# Mutating a nanobody against an FMN reductase-like protein

The starting design is a 116-residue nanobody (VHH), and its target is an NADPH-dependent FMN reductase-like domain-containing protein from Eubacteriales. Nothing here is measured in a lab: the structures and the effects of the mutations are all computed predictions.

Target sequence: MSHKILIINGSPRRNGNTSIAVHWVQEGANSKGATVDILNLTSMKNVGNGCIGCRRCQNSDEYRCFINDDISQAVYAMTDYDVIVFAMPLYFGTVPAQMKSFMDRMYSHIKINNGHMANPKFENKAFVIIATTGAENSNGLPLLEEYMKDFALEFKTRLYSFVIPSCNADRNVLLEKIDVREQAEYFGEKLANI

Starting nanobody: EVQLVESGGGLVQAGGSLRLFCAASGFTFSDYNMAWLRQAPGKRREWVALIETGGRIDYADSVKDRFTISRDNAKNTVSLQMNSLKPEDTAIYFCARLRSMTITLWGQGTQVTVSS

Structure prediction before any mutation:
Amino acid sequence: MSHKILIINGSPRRNGNTSIAVHWVQEGANSKGATVDILNLTSMKNVGNGCIGCRRCQNSDEYRCFINDDISQAVYAMTDYDVIVFAMPLYFGTVPAQMKSFMDRMYSHIKINNGHMANPKFENKAFVIIATTGAENSNGLPLLEEYMKDFALEFKTRLYSFVIPSCNADRNVLLEKIDVREQAEYFGEKLANI
Amino acid sequence: EVQLVESGGGLVQAGGSLRLFCAASGFTFSDYNMAWLRQAPGKRREWVALIETGGRIDYADSVKDRFTISRDNAKNTVSLQMNSLKPEDTAIYFCARLRSMTITLWGQGTQVTVSS
Repeated sequence: MSHKILIINGSPRRNGNTSIAVHWVQEGANSKGATVDILNLTSMKNVGNGCIGCRRCQNSDEYRCFINDDISQAVYAMTDYDVIVFAMPLYFGTVPAQMKSFMDRMYSHIKINNGHMANPKFENKAFVIIATTGAENSNGLPLLEEYMKDFALEFKTRLYSFVIPSCNADRNVLLEKIDVREQAEYFGEKLANI
Repeated sequence: EVQLVESGGGLVQAGGSLRLFCAASGFTFSDYNMAWLRQAPGKRREWVALIETGGRIDYADSVKDRFTISRDNAKNTVSLQMNSLKPEDTAIYFCARLRSMTITLWGQGTQVTVSS
């Protein structure tokens, strides 16, 4: 059976290096029969503050954010996917604000006062990071990876990461890096059967 | 010194077999995923096989059921058993170290040539 993949594109720039990498990953995954939906956070109409601490999700038996906006709908629907990809450039070594806002609303999938129980629909899902960074090498992103490891542990999901170094945020340098394209396409192929 | 050194390449007839080895040094080998990639003349580099720290293995469709990747954490080696070789398997084969799915170190490569 082919995986259903959600790519949450947290790039503030729709045509930047992260979006180029997302397209290549999508091509790879599609080539192996996966379905890929791309959510561009910058195109969502009602992107407000992240979690506002209202606790309405905690006072409900449902795993949903009760703020009436596009982020709540997307966070609720994310459980329909087998693989959830957080794709973004790194700002100050971590996720950009738009991605953090989305991630904060994912606390609607955790019952904090009931042993921090995550929505059981996350069982057997994979969380994936696609990160573009200005750093010159790809020795990984240990601080972000430790943060995301703890985040994935809350949901009891697997975690994978794909880091693309030497990306200048001011330019679309990935178009010049053919070996990065081949790696991104193969990574997409792997996501289809992960 | 942190490095990957491939060996075992050579000339072989179609239908034959070869076993490639990759010796790792200078890092905690058991902490990393390992992979083989290859690049044929005039072609793009492609993934061949991946072996994760937890034992999960993935193969490219073109080599599935013919190639077997394995690792020996006691000897810090990764190997690739290549059976039923075809001329299209002719390539330079590279060992790679991965942090998750990110390649963090390359070997220099070993040539495999399959004659018809």

Numbering is sequential along each chain, with no antibody scheme. Residues numbered 138 and above belong to the target, and all lower numbers cited belong to the binder.

The binder's CDR3 lies along a target strand and against the neighboring helix. S100 and M101 hydrogen-bond to the backbone of target S161, and T102 to that of V163. The M101 side chain rests among target Y160, F187 and K190, while R99 forms a salt bridge with E145. In CDR2, L50 touches target K190, E52 touches Y160, and R56 sits near the like-charged R158. Framework W47 leans on target Y186.

Each variant is built on and compared with the parent, meaning the best design up to that point.

## 1. M101E

In the parent, M101 lies against target Y160, F187 and K190 and shares a backbone hydrogen bond with S161. Predicted binding is examined for the M101E variant, and the result is a loss relative to the parent.

The model cannot place this variant reliably, so it has no new contacts to read. Glutamate might pair with K190, but the cost of bringing a charge between two aromatic rings probably outweighs that. The starting design remains the parent.

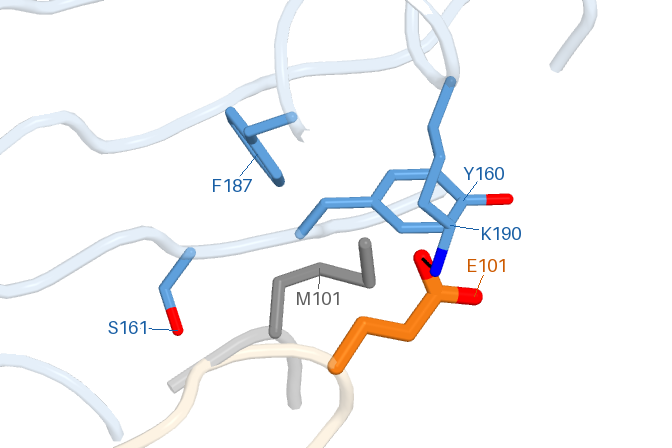
M101E beside target Y160, S161, F187 and K190, with the old side chain in gray, the new one in orange and target residues in blue. In every panel, a dashed line is a polar contact in that particular model; the text counts only contacts that most of the models share.

## 2. E52Y + T104D

E52 in CDR2 rests against target Y160, and T104 in CDR3 only grazes S138. Modeling suggests that, upon E52Y + T104D, the binder loses affinity for the target.

No dependable pose emerges. Tyrosine may be too bulky beside Y160, or aspartate may bring an unpaired charge to the interface edge, and this pair cannot distinguish the two. Neither mutation is kept.

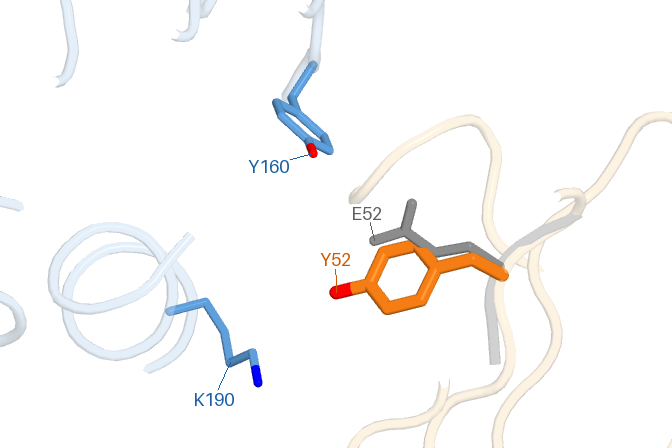
E52Y with target Y160 and K190.

## 3. T102N

T102 in CDR3 hydrogen-bonds to the backbone of target V163. My guess from the predictions is that T102N greatly strengthens binding.

N102 keeps that bond and also lies against target F162 and V163. Its neighbors gain too: M101 reaches target I194, and the I103 backbone bonds to Q183. Asparagine carries its polar group farther out than threonine and has no branch next to the backbone, which may let the loop settle more closely along the strand. This variant becomes the parent.

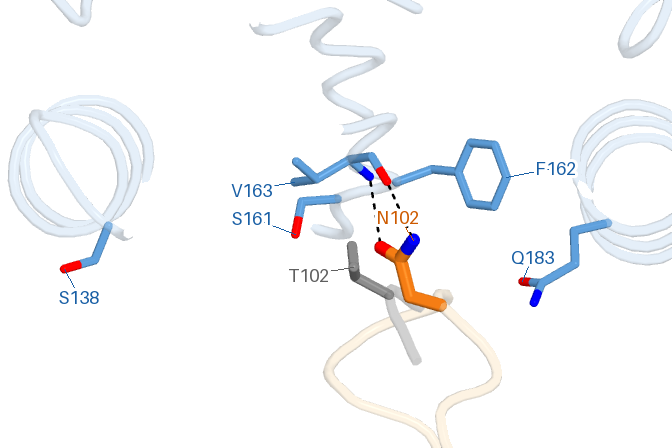
T102N with target S138, S161, F162, V163 and Q183.

## 4. S100G + I103V

S100 touches target S161 and hydrogen-bonds to its backbone, while I103 bonds through its own backbone to Q183. For the S100G + I103V variant, the computed result is a large loss in binding relative to the parent.

The complex has no trustworthy pose. Both mutations trim CDR3: glycine removes a hydroxyl and adds flexibility, and valine offers less nonpolar surface. Either could loosen the loop, and both are dropped.

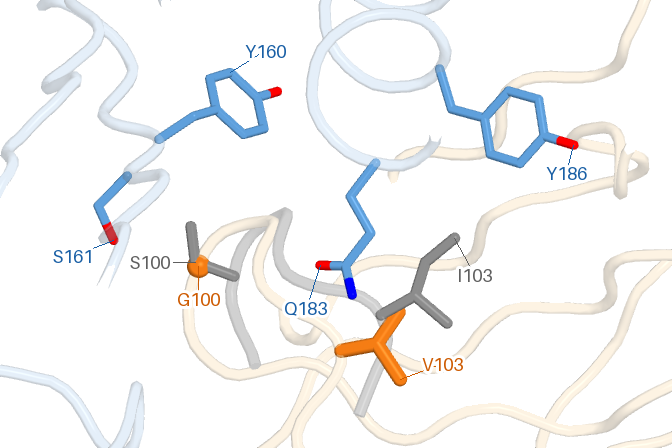
S100G + I103V with target Y160, S161, Q183 and Y186.

## 5. R56Y + I103R

R56 in CDR2 lies against target R158 and, in this parent, hydrogen-bonds to the backbone of I194. I103 has its backbone bond to Q183. Modeling suggests that, upon R56Y + I103R, the binder loses much of its affinity.

The placement of the variant is uncertain. Tyrosine removes a like-charge pairing but also gives up arginine's contacts, and R103 puts a long, charged side chain where a nonpolar one stood. The loss cannot be assigned to either, and the parent stays.

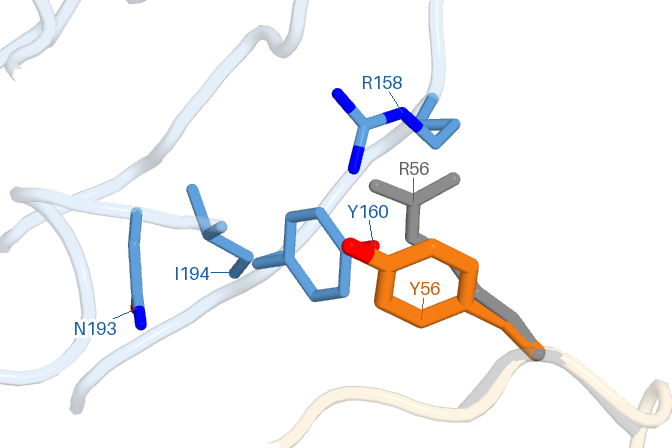
R56Y, laid onto the parent's pose, with target R158, Y160, N193 and I194.

## 6. S100L + M101W

Both old residues hydrogen-bond to target S161, and M101 also fits among Y160, F187, K190 and I194. My reading of the model is that S100L + M101W severely weakens binding.

The model settles on no convincing arrangement. Leucine cannot make a side-chain hydrogen bond, and rigid tryptophan may overfill the space that flexible methionine occupies. Added bulk here plausibly pushes CDR3 away from the strand. The pair is discarded.

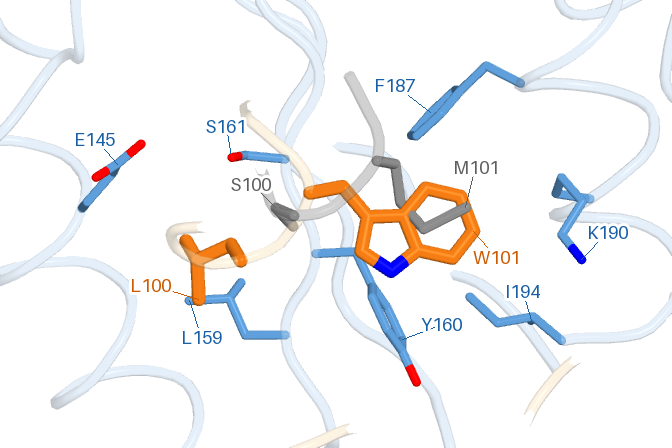
S100L + M101W with target E145, L159, Y160, S161, F187, K190 and I194.

## 7. D58S + I103F

D58 in CDR2 makes only glancing contact with target K190, N193 and I194, and I103 is tied to Q183 through its backbone. Predicted binding for the D58S + I103F variant shows a large gain over the parent.

S58 hydrogen-bonds to target K190, and the F103 ring lies against Q183 and Y186 on the helix. A small hydroxyl may suit the lysine at less cost in lost hydration than a carboxylate, while the ring covers more of the helix face. This variant does not reveal how the gain divides between them. Both are carried into the new parent.

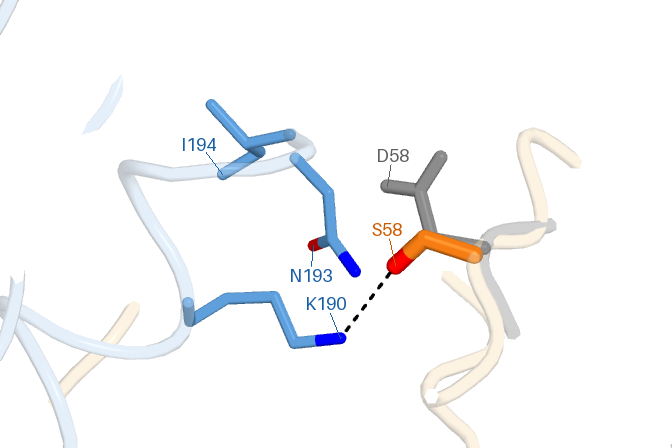
D58S with target K190, N193 and I194.

## 8. R56N + M101Q

R56 rests against target R158, and M101 sits among Y160, F187, K190 and I194 with its backbone bonded to S161. Modeling suggests that, upon R56N + M101Q, affinity falls sharply.

No reliable pose is found. Glutamine is close to methionine in size but polar, so a poor match to these largely nonpolar surroundings would agree with M101E. The shorter N56 may also contribute. Neither mutation goes forward.

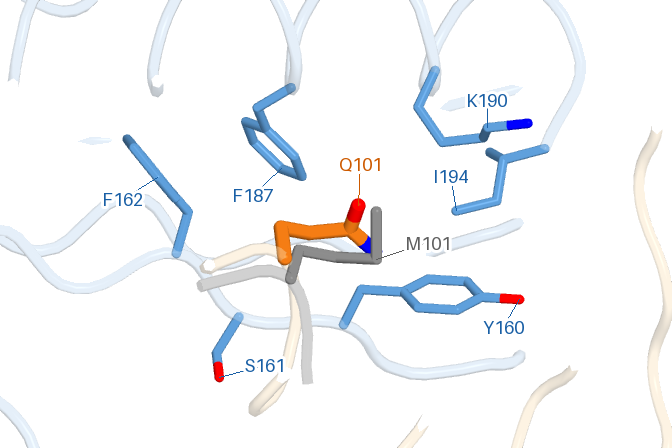
M101Q, laid onto the parent's pose, with target Y160, S161, F162, F187, K190 and I194.

## 9. S100N

S100 contacts target S161 and hydrogen-bonds to its backbone. My guess from the predictions is that S100N leaves binding about unchanged.

N100 keeps these interactions, adds another hydrogen bond to S161 and touches Y160. Framework R44 also gains a salt bridge with target E185. The extra contacts bring no clear benefit, perhaps because new polar bonds largely replace bonds to water. The parent keeps S100.

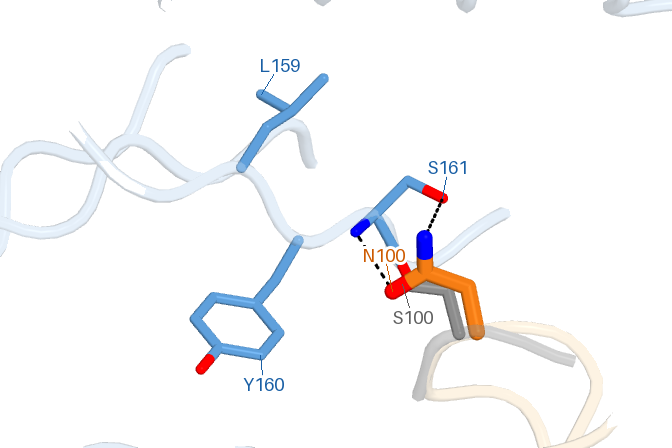
S100N with target L159, Y160 and S161.

## 10. M101Y + N102T

M101 fills its site among target Y160, F187, K190 and I194, and N102 lies along F162 and V163, bonded to the V163 backbone. Binding is modeled for the M101Y + N102T variant, and the result is a large loss relative to the parent.

Y101 keeps methionine's partners and the backbone bond to S161. T102 holds on to V163 but loses F162. The pose shifts: framework R44 leaves target Y186 and E189 for I178 and E182, and R45 loses its backbone bond to Y186.

Undoing T102N probably explains some of the loss, given variant 3, and the larger ring at 101 may help displace the binder. The parent is retained.

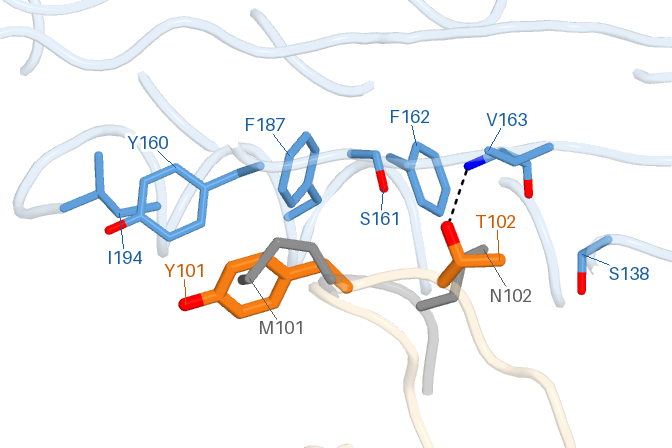
M101Y + N102T with target S138, Y160, S161, F162, V163, F187 and I194.

## 11. F103E

The F103 ring rests on target Q183 and Y186. Modeling suggests that, upon F103E, the binder loses a great deal of affinity.

E103 forms a salt bridge with target K190, but the ring's contacts disappear, and both L50 and S58 lose their hold on that lysine. W47 gains contact with N193 while losing its bond to the Y186 backbone. The likely reading is that one ion pair cannot replace aromatic packing, especially when it disturbs the other partners of K190. F103 stays.

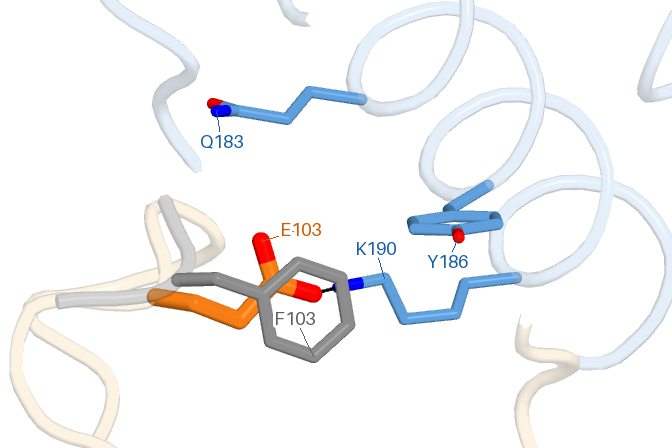
F103E with target Q183, Y186 and K190.

## 12. R56K

R56 lies against target R158, although both are positively charged. My reading of the model is that R56K weakens binding.

K56 has the same charge and the same partner, so the contacts do not explain the loss. One possibility is that the flat guanidinium groups of two arginines can stack, which lysine's amine cannot imitate. The parent keeps R56.

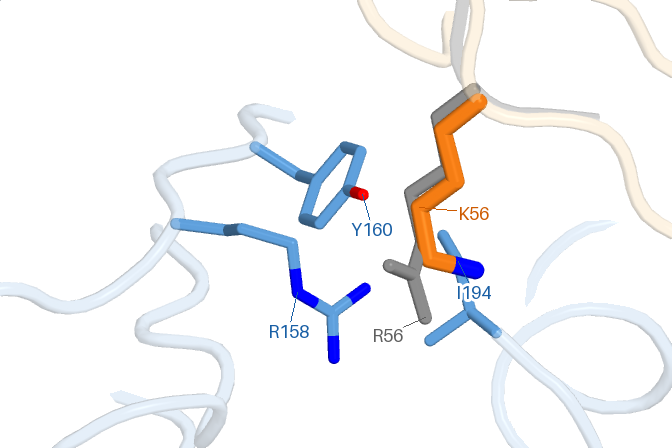
R56K with target R158, Y160 and I194.

## 13. R56P

The residue replaced is again R56, whose partner is target R158. For the R56P variant, the predicted result is a loss in binding relative to the parent.

P56 makes no lasting contact with the target. Removing the like charge evidently does not compensate for the missing side chain, and proline may also strain CDR2. Together with R56K, this suggests that arginine's shape is useful here. The mutation is dropped.

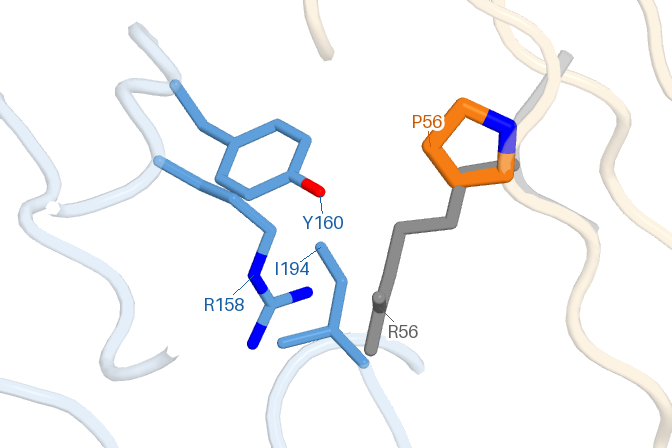
R56P with target R158, Y160 and I194.

## 14. L50F + S100N

L50 in CDR2 touches target K190, and S100 contacts S161 and bonds to its backbone. Modeling suggests that, upon L50F + S100N, the binder gains affinity for the target.

F50 lies against K190, and N100 again touches Y160 and adds a bond to S161. W47 now reaches target E189, and M101 extends its contacts to S161 and F162.

Because S100N alone makes little difference on this same parent, the gain probably comes from L50F or from the two acting together. An aromatic face is a good partner for lysine's long chain and positive tip. This variant becomes the parent.

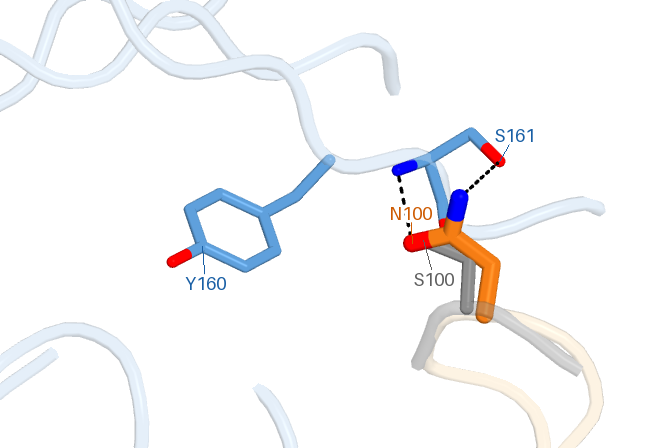
S100N with target Y160 and S161.

## 15. S58D + N100S

S58 hydrogen-bonds to target K190, while N100 touches Y160 and S161 and makes two hydrogen bonds to the latter. My guess from the predictions is that S58D + N100S, which restores two starting residues, weakens binding.

D58 forms a salt bridge with K190, and S100 keeps only its contact and backbone bond with S161. Elsewhere, W47 loses target E189, Y59 loses a backbone bond to N193, and M101 no longer rests against S161. As with F103E, a new salt bridge to K190 accompanies a poorer prediction, though here either mutation could be responsible. The parent stands.

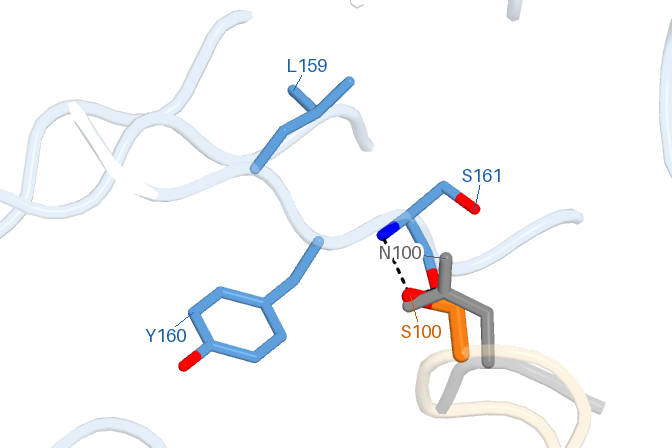
N100S with target L159, Y160 and S161.

## The best design and what the target wants

The best design is variant 14, carrying L50F + D58S + S100N + T102N + I103F. The model places it confidently and predicts far better binding than for the starting design.

Final nanobody: EVQLVESGGGLVQAGGSLRLFCAASGFTFSDYNMAWLRQAPGKRREWVAFIETGGRISYADSVKDRFTISRDNAKNTVSLQMNSLKPEDTAIYFCARLRNMNFTLWGQGTQVTVSS

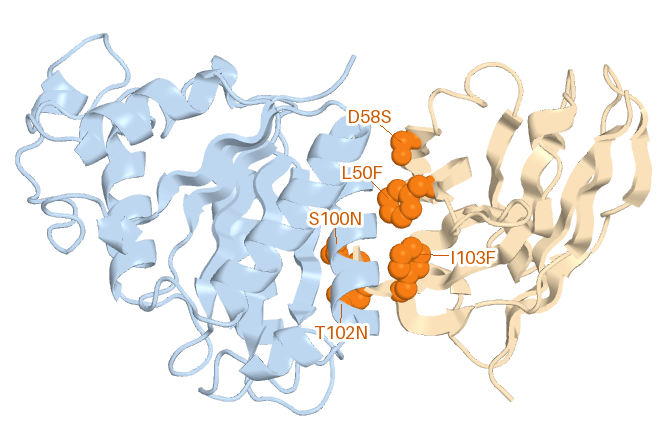
The whole final complex, with the target in pale blue, the binder in pale orange and the side chains that differ from the start as orange spheres.

The predictions favor a CDR3 that follows the target strand from Y160 to V163 and covers the adjacent helix. Binder position 101 is best served by flexible, nonpolar methionine among target Y160, F162, F187, K190 and I194. Asparagine at 102, against F162 and V163, gives the clearest gain from a single mutation. At 103, phenylalanine on Q183 and Y186 is strongly favored over glutamate. Position 100 accepts a small hydrogen-bonding side chain, serine or asparagine, facing S161.

In CDR2, the favored design meets target K190 with an aromatic ring at 50 and a small neutral hydroxyl at 58, although neither is tested alone. Arginine at 56 is preferred despite the like charge of target R158. The design also keeps E52 on target Y160, R99 paired with E145, and framework R44, R45 and W47 on the helix around Y186.

The predictions argue against putting a charge at 101 or 103 and against replacing R56. Less certainly, because the evidence comes from paired mutations, they disfavor a polar or bulky aromatic residue at 101, glycine or leucine at 100, and aspartate at 58. On this surface, close packing and hydrogen bonds along the strand appear to matter more than added salt bridges.